Nanobody mutations at a loop of a putative kinase inhibitor protein

A glycine, lacking a side chain, leaves its backbone open to an approaching binder. One lies in a loop at the chosen site on this target, a putative kinase inhibitor protein from Methanomicrobiales, of which the sequence may represent a single domain. The binder is a 122-residue nanobody, numbered sequentially along its chain. All structures, and all gains and losses described here, are computed rather than measured.

Target sequence: MEKLNVSLEFQDFPPEHTCNGGNLSPAITIEGIDESSSLAIMVFNPSVREVLSYCAWLVWDMPAARTIPAGIPEGKKIADPISAIQGLNDAGVIGWTGPSPGPGETHRYLFRVYGLDDFLQIPGGSGKTALLSALQGHILQYGETEAYASGAPLPAQAVPPKNR

Starting nanobody: QVQLVESGGGSVQPGESLRLSCQASGRTFEYLVMAWYRQAPGKQRELVARIYRSGKTKYGDSAWGRFTISRDNTRNTVYLQMTSLNVEDTAVYYCNGNGLGSPESPEPVDYWGRGTQVTVSS

Predicted complex (target, then binder):
């Protein structure tokens, strides 16, 4: 399987991309696209759930573009700023839900990008399981990257627990 | 888990044809991207042919025009029809399947057969 090089403009989430801040989807740069007809994106926060990783964003049927713009709006079918179909995330939103870690917490967000042989034929508003099933047998390329979101610092007199 | 078993390898003379088969078990075959790779002594493993769930195919440079990949989802089998074989086609041929590790796993996983030897000699 051929690799995609995926990058974000940050390694630590700025407020504009957090749930209680601007709640905008991040811009994503994808290098090494070759023969893929469409892109799918799944964003997970493994820090929240043990059975299935918490899903913050499900997107598919995007053009195989090097740049995914920030601020993709909520909704099943998007034409602007880029063509996309979006799914229902684990926050109950059809679109992006930014991080909201509790005080003293740091959460890891995994951005997975799939280059596909064609456009998928699943309805907008589909969940992560339906998208994972639909990806089967169509993946040409794969890449991932990560970023971290931290909650408010604990008070200075607080002593952290021995184990995280 | 996916198990892949190759068959149809052997020794042939230049200009002859062979058909390789690979039978998959353990998961729904139609959800895998299937491929043939080969490795000659002292060389890196290279793509020979790939077939997607959609039926779209991709061929490696050395195979183009002479080899044909196909799949039969009812028999869980992928084939490689090789024609006009020459000495440079001598290698171990590996069946490959690619798919998500489970319905809940977002990372793609490669599955490999043990390989079948093809020898072309005069």
């Amino acid at each position: 399987m051929e690799k995609l090089n995926v990058s974000l403009e940050f390694q630590d989430f700025p407020p504009e991309h957090t749930c209680n801040g601007g709640n905008l989807s991040p811009a994503i740069t994808i290098e090494g696209i070759d023969e893929s007809s469409s892109l799918a994106i799944m964003v997970f926060n493994p820090s929240v759930r043990e059975v299935l990783s918490y899903c913050a964003w499900l997107v598919w049927d995007m053009p195989a573009a090097r740049t995914i713009p920030a601020g993709i709006p909520e909704g099943k079918k998007i034409a602007d700023p880029i063509s996309a179909i979006q799914g229902l995330n684990d926050a109950g939103v059809i679109g992006w839900t930014g991080p909201s870690p509790g005080p003293g917490e740091t959460h890891r967000y995994l951005f997975r990008v799939y280059g596909l042989d064609d456009f998928l034929q699943i309805p907008g508003g589909s969940g992560k399981t339906a998208l994972l099933s639909a990806l089967q047998g169509h993946i040409l390329q794969y890449g991932e990257t990560e970023a971290y979101a931290s909650g408010a610092p604990l008070p200075a007199q607080a002593v952290p627990p021995k184990n995280r | 888990q996916v198990q892949l078993v190759e068959s149809g390898g052997g020794s042939v003379q230049p200009g002859e044809s062979l058909r390789l088969s690979c039978q998959a078990s353990g998961r729904t075959f139609e959800y895998l991207v299937m491929a043939w790779y080969r490795q000659a002594p002292g060389k890196q493993r290279e793509l020979v042919a790939r077939i997607y769930r959609s039926g779209k195919t991709k061929y490696g440079d050395s195979a183009w025009g002479r080899f044909t990949i196909s799949r039969d989802n009812t028999r869980n089998t992928v084939y490689l029809q090789m024609t006009s074989l020459n000495v440079e086609d001598t290698a171990v041929y590996y069946c490959n399947g690619n798919g998500l590790g489970s319905p809940e796993s977002p990372e793609p996983v490669d599955y490999w057969g043990r390989g079948t030897q093809v020898t072309v000699s005069s």

The glycine is the target's Gly137. The nanobody's CDR1 and CDR2 loops meet it and its neighbours, while CDR3 stretches across the target's N-terminus, a helix and adjacent strands. Each step mutates the nanobody and is compared with the incumbent, the best design so far.

1. S54T+L100M+P106R is predicted to bind worse than the start. Originally, Ser54 in CDR2 hydrogen-bonds to the target's Asp117, while in CDR3, Leu100 rests against the target's Leu132 and Gln136, and Pro106 against its Phe44 and Arg112. The variant cannot be placed reliably, so its contacts are unknown, although a new arginine beside Arg112 could be repelled.

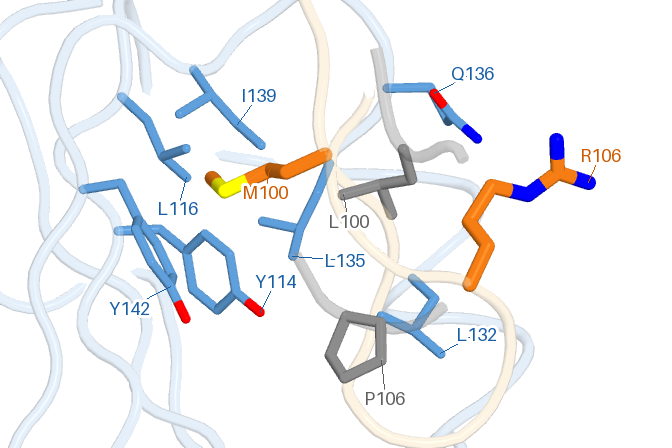
P106R and L100M, laid onto the earlier pose near the target's Tyr114, Leu132 and Gln136, with old side chains gray, new ones orange and target residues blue. In every panel, a dashed line is a polar contact in that particular model; a bond that most other predictions lack is treated as absent in the text.

2. R53K+K58L, both in CDR2, is expected to hurt. The binder's Arg53 hydrogen-bonds to the target backbone at Gln136 and Gly137, and Lys58 forms a salt bridge with the target's Glu35. Leucine cannot supply that charge, a plausible cost, though the variant's pose is too uncertain to confirm it. The starting design stays.

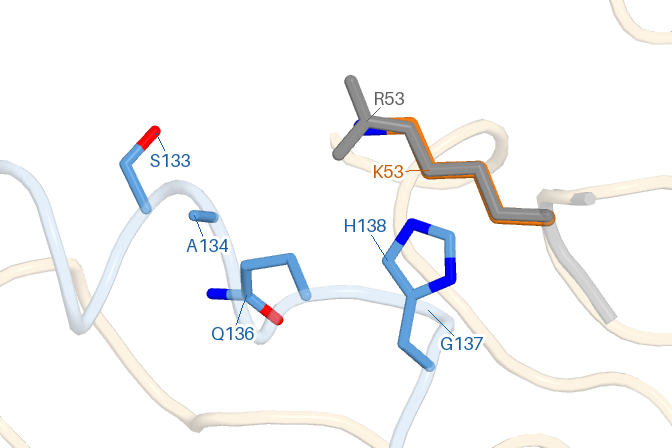
R53K beside the target's Gln136, Gly137 and His138.

3. With Y52F+R53K+E104D+E107D, predicted binding is stronger, and all four mutations are carried forward. Phe52 keeps the tyrosine's contacts with the target's Asp117 and Leu140. Lys53 retains the backbone bond to Gly137 but loses the bond to Gln136, and Asp104 leaves the target's Leu52. In CDR3, Glu107 sat near the target's like-charged Glu144, whereas the shorter Asp107 pairs with its Arg112. Trading repulsion for attraction may explain the gain, but no mutation is isolated.

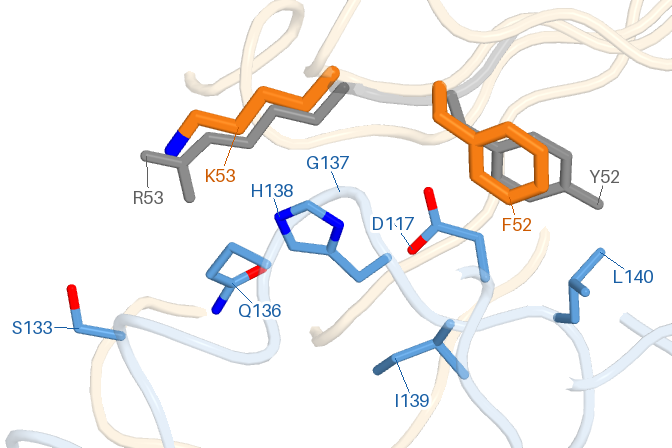
R53K and Y52F with the target's Asp117, Gly137, His138 and Leu140.

4. N98W+L100T is expected to be a much weaker binder and is dropped. In CDR3, Trp98 extends the asparagine's contact with the target's Met1 to Ile139 and Tyr142. Thr100 hydrogen-bonds to Gln136 but gives up the leucine's packing against the target's Leu135 and Ile139. A small polar residue probably covers this hydrophobic patch poorly. The binder's Asp110 also loses its bond to the Met1 backbone.

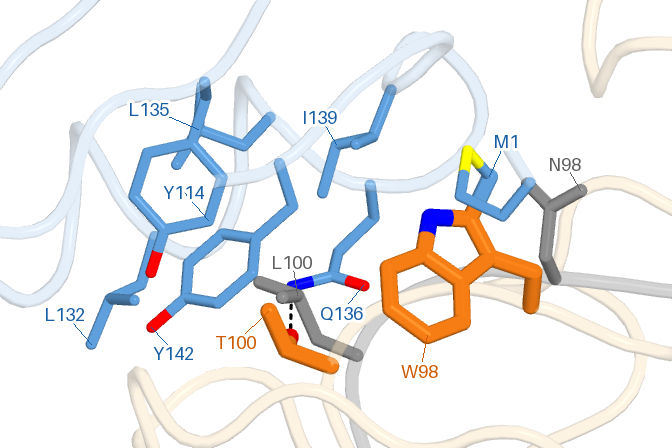
L100T and N98W among the target's Met1, Gln136, Ile139 and Tyr142.

5. F52L+P108L is predicted to bind worse, leaving the incumbent in place. Both leucines keep their predecessors' target partners: Asp117 and Leu140 for position 52, Met1 and Tyr142 for position 108. Elsewhere some contacts form, while the binder's Val33, Arg50 and Asp110 lose theirs with His138, Leu140 and Met1, respectively. The aromatic ring or the rigid proline may help position these other residues.

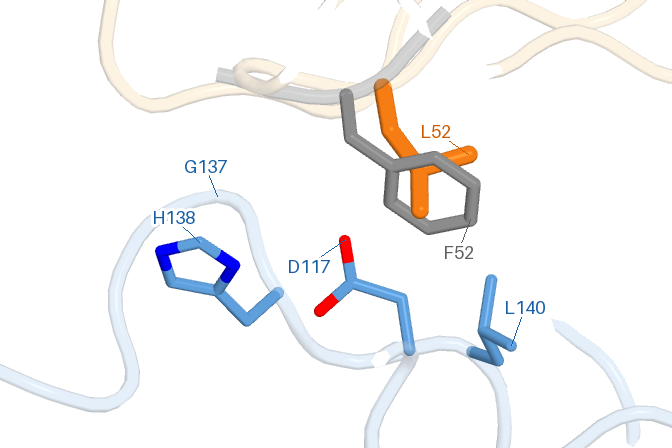
F52L next to the target's Asp117 and Leu140.

6. Y31D+D110S is expected to help and becomes the incumbent. In CDR1, Asp31 touches the target's Gln136 and bonds backbone to backbone with Gly137, just as the tyrosine did, so the ring appears dispensable. Ser110 loses the hydrogen bond to the target's Met1. These contacts do not explain the improvement.

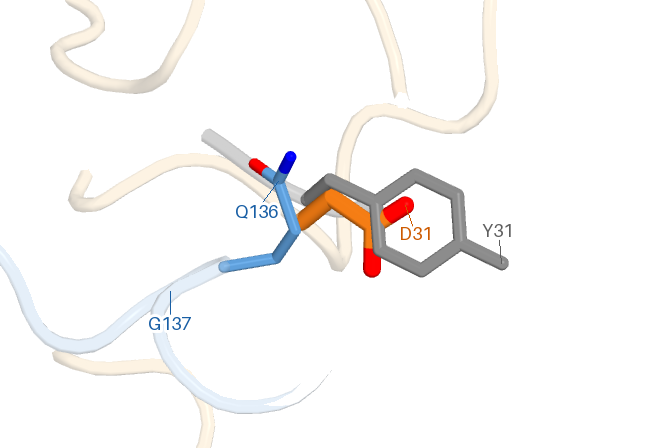
Y31D at the target's Gln136 and Gly137.

7. Predicted binding is much weaker with L32T+V33Q, which is discarded. Thr32 moves against the target's Gly137. Val33 lay against Gly137 and His138, whereas Gln33 reaches Asp117 and Leu140 and bonds to the Gly137 backbone. The binder's Asp31 loses its own hold on the target loop. CDR1 seems to have slipped into a less favourable alignment, despite the new hydrogen bonds.

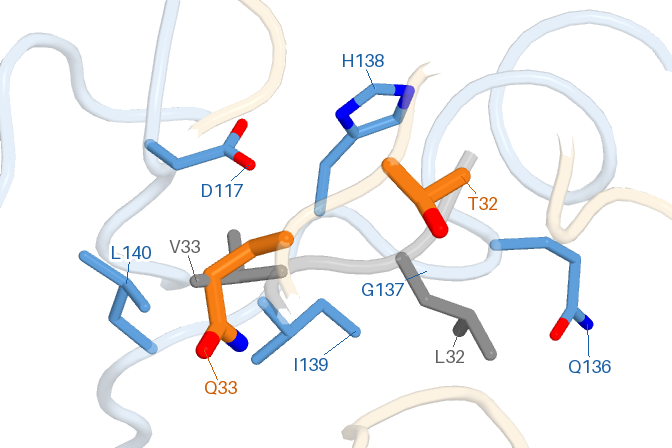
V33Q and L32T near the target's Asp117, Gly137 and Leu140, with the old binder laid onto the new pose.

8. F52Y+N98R is predicted to bind far worse, and the incumbent stands. The nanobody adopts a different pose, in which Tyr52 adds a hydrogen bond to the backbone of the target's Glu35, and Arg98 leaves Met1 for salt bridges with Glu2 and Glu35. Since tyrosine was compatible with the starting pose, the long, charged arginine is the likelier cause of the move.

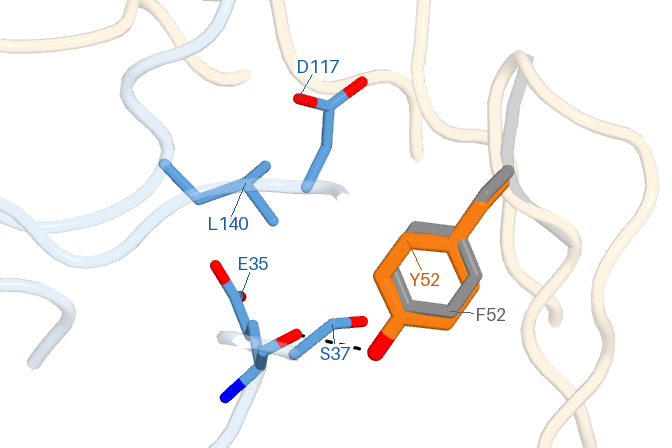
F52Y near the target's Glu35, Asp117 and Leu140, with the old binder laid onto the new pose.

9. F29I+S102G+S110E is expected to be a stronger binder, and the three mutations are kept. Position 29 has no lasting target contact before or after, and position 102 only grazes Gln136. Glu110, however, reaches the backbone of the target's Met1, which the serine hardly touched, and the binder's Asn98 now bonds there too. A firmer hold on the N-terminus is a reasonable, unproven explanation.

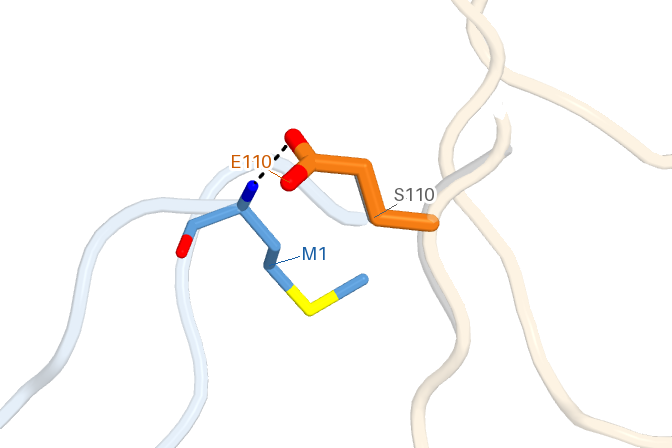
S110E beside the target's Met1.

10. L32F+R50K+L100Y is expected to hurt badly and is not retained. In the incumbent, Leu32 skims the target's Gly137, Arg50 lies against Leu140, and Leu100 nestles among Tyr114, Leu132, Leu135, Gln136 and Ile139. Tyrosine may be too bulky for that hollow, but no dependable pose emerges to show it.

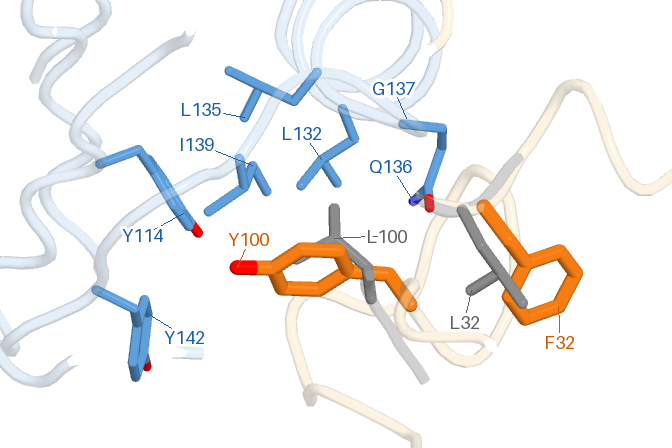
L100Y and L32F near the target's Tyr114, Leu132, Gly137 and Ile139.

11. G99L+L100M is predicted to bind much worse, so the incumbent holds. Leu99 puts a side chain against the target's Gln136 where glycine had none. Met100 leaves the helix residues Leu132 and Leu135 for Met1 and Tyr142. The pose shifts, breaking the bond between the binder's Arg27 and Gln136. Added bulk at 99 or a flexible chain at 100 could each unseat CDR3.

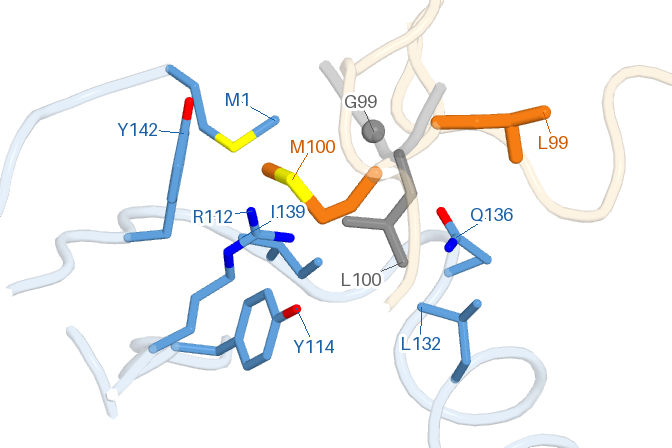
G99L and L100M among the target's Met1, Tyr114, Gln136 and Tyr142.

12. For K58G+P106L, predicted binding is far weaker, and neither mutation is kept. Gly58 forfeits the salt bridge to the target's Glu35. Leu106 keeps the proline's contacts and adds the target's Met42 and Leu132, yet the extra packing does not rescue the pair.

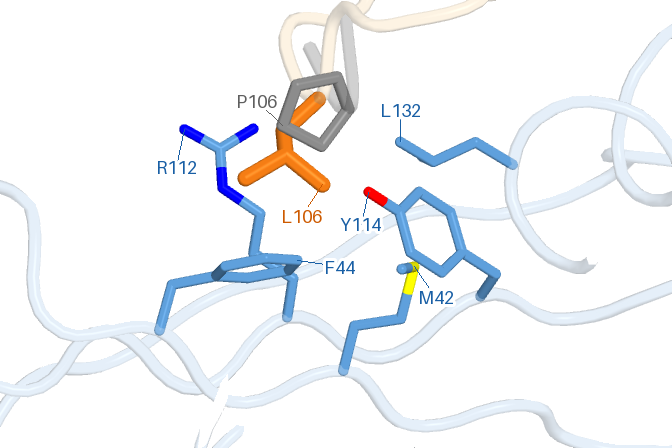
P106L against the target's Met42, Phe44, Arg112 and Leu132.

13. P106L+D107S is also expected to hurt and is set aside. Leu106 makes the same broader contacts, while Ser107 loses the salt bridge to the target's Arg112, and the binder's Leu100 slips off Tyr114 and Leu135. The loss is smaller than in step 12, suggesting that, with Leu106 present, removing Lys58 costs more than replacing Asp107.

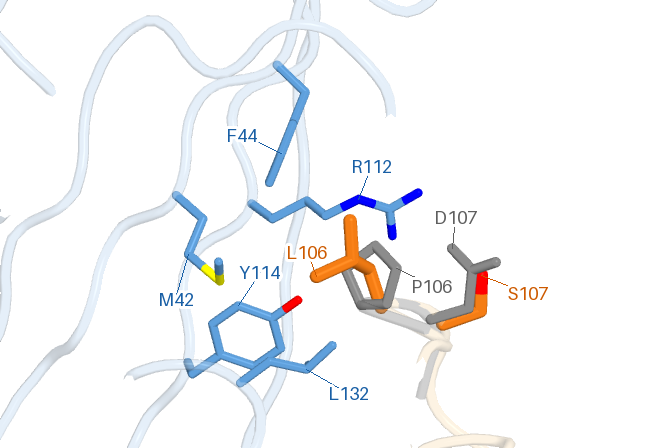
P106L and D107S near the target's Phe44, Arg112 and Tyr114.

14. L100I+D104R is predicted to bind better and takes over as incumbent. Ile100 keeps the leucine's contacts with the target's Tyr114, Leu132, Gln136 and Ile139, though not Leu135. Position 104 remains peripheral, with the arginine brushing the target's Val51, Leu52 and Leu132. Isoleucine preserves the branched, hydrophobic character of position 100, but the contacts give no clear reason for the gain.

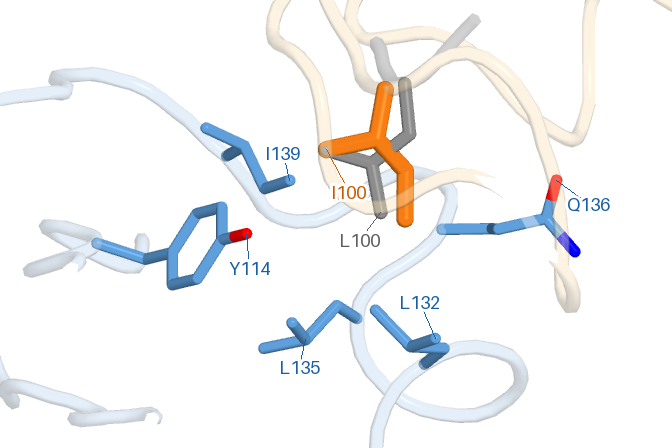
L100I among the target's Tyr114, Leu132, Leu135, Gln136 and Ile139.

15. L32S+K53S is expected to be a far weaker binder and is rejected. Ser32 stays at the fringe of the target's Gly137, and Ser53 retains the backbone bond to it. The binder's Ile100 loses Tyr114, a small change for so large a drop. Leu32 may support the shape of CDR1, or the charge at 53 may matter.

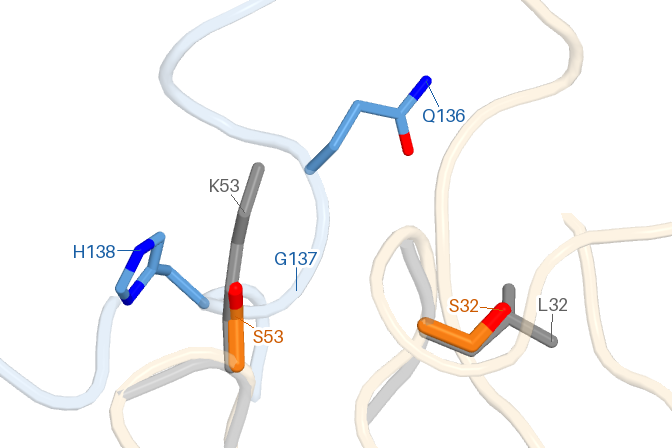
K53S and L32S by the target's Gln136, Gly137 and His138.

16. Predicted binding falls sharply with K53L+P106M, and the incumbent remains. Leu53 preserves the contacts with the target's Gly137, and Met106 adds Met42 and Leu132. However, the binder's Arg50 loses a salt bridge to Glu35, Val33 loses Ile139, and Ile100 loses Tyr114. Enlarging position 106 may gain local contact at the expense of the overall fit.

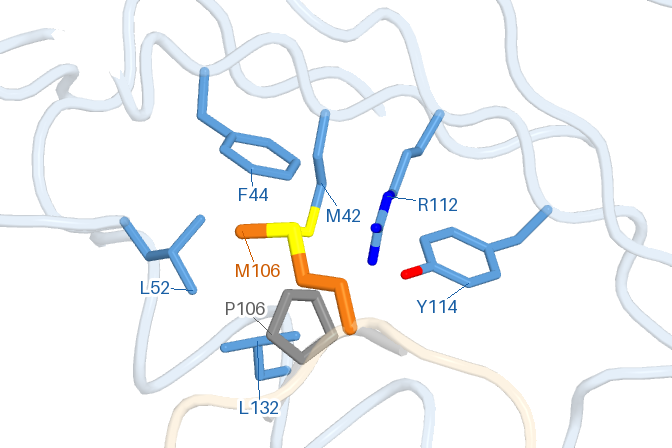
P106M against the target's Met42, Phe44, Arg112 and Leu132.

17. R27N+I100G+P103Y+P106K is predicted to bind far worse and is not adopted. It replaces the arginine that bonds to the target's Gln136, the isoleucine in the hydrophobic hollow, and the prolines resting on Ser133 and Phe44. The model finds no trustworthy placement, so the loss cannot be apportioned.

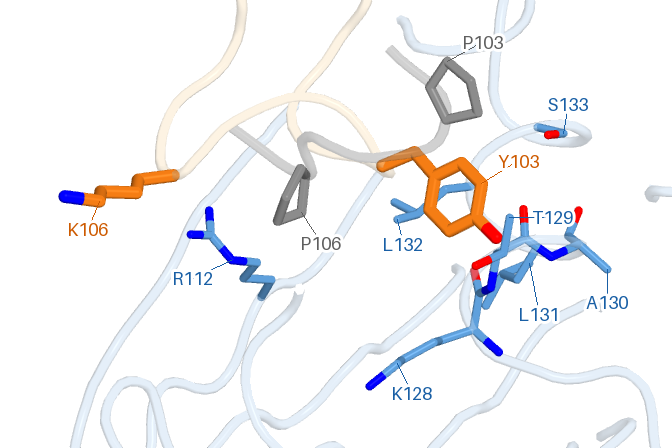
P106K and P103Y, laid onto the earlier pose near the target's Arg112, Leu132 and Ser133.

The best design overall is that of step 14, which accumulates steps 3, 6, 9 and 14. It is predicted to bind far better than the start, through a confidently modelled interface.

Final nanobody: QVQLVESGGGSVQPGESLRLSCQASGRTIEDLVMAWYRQAPGKQRELVARIFKSGKTKYGDSAWGRFTISRDNTRNTVYLQMTSLNVEDTAVYYCNGNGIGGPRSPDPVEYWGRGTQVTVSS

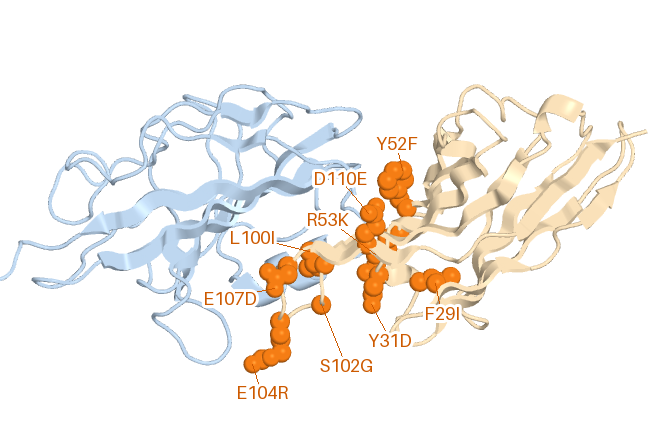
The final complex, with the target pale blue, the binder pale orange and side chains that differ from the start as orange spheres.

The predictions favour a binder that meets the target's Gly137 with backbone hydrogen bonds from positions 31 and 53, supported by a compact Val33 and by Arg27 bonding to Gln136. They favour leucine or isoleucine at 100 for the hollow formed by the target's Tyr114, Leu132 and Ile139, phenylalanine at 52 over Leu140, and prolines at 106 and 108 against Phe44 and Tyr142. Around these, the preferred polar residues complement the target: Arg50 and Lys58 face Glu35, Asp107 faces Arg112, and Asn98 and Glu110 hold the Met1 backbone.

The predictions disfavour variants with large residues at 98 or 99, an uncharged residue at 53 or 58, or any tested replacement for Leu32 or Pro106, even when new contacts appear. Because every mutation came with others, these preferences remain inferences from combinations.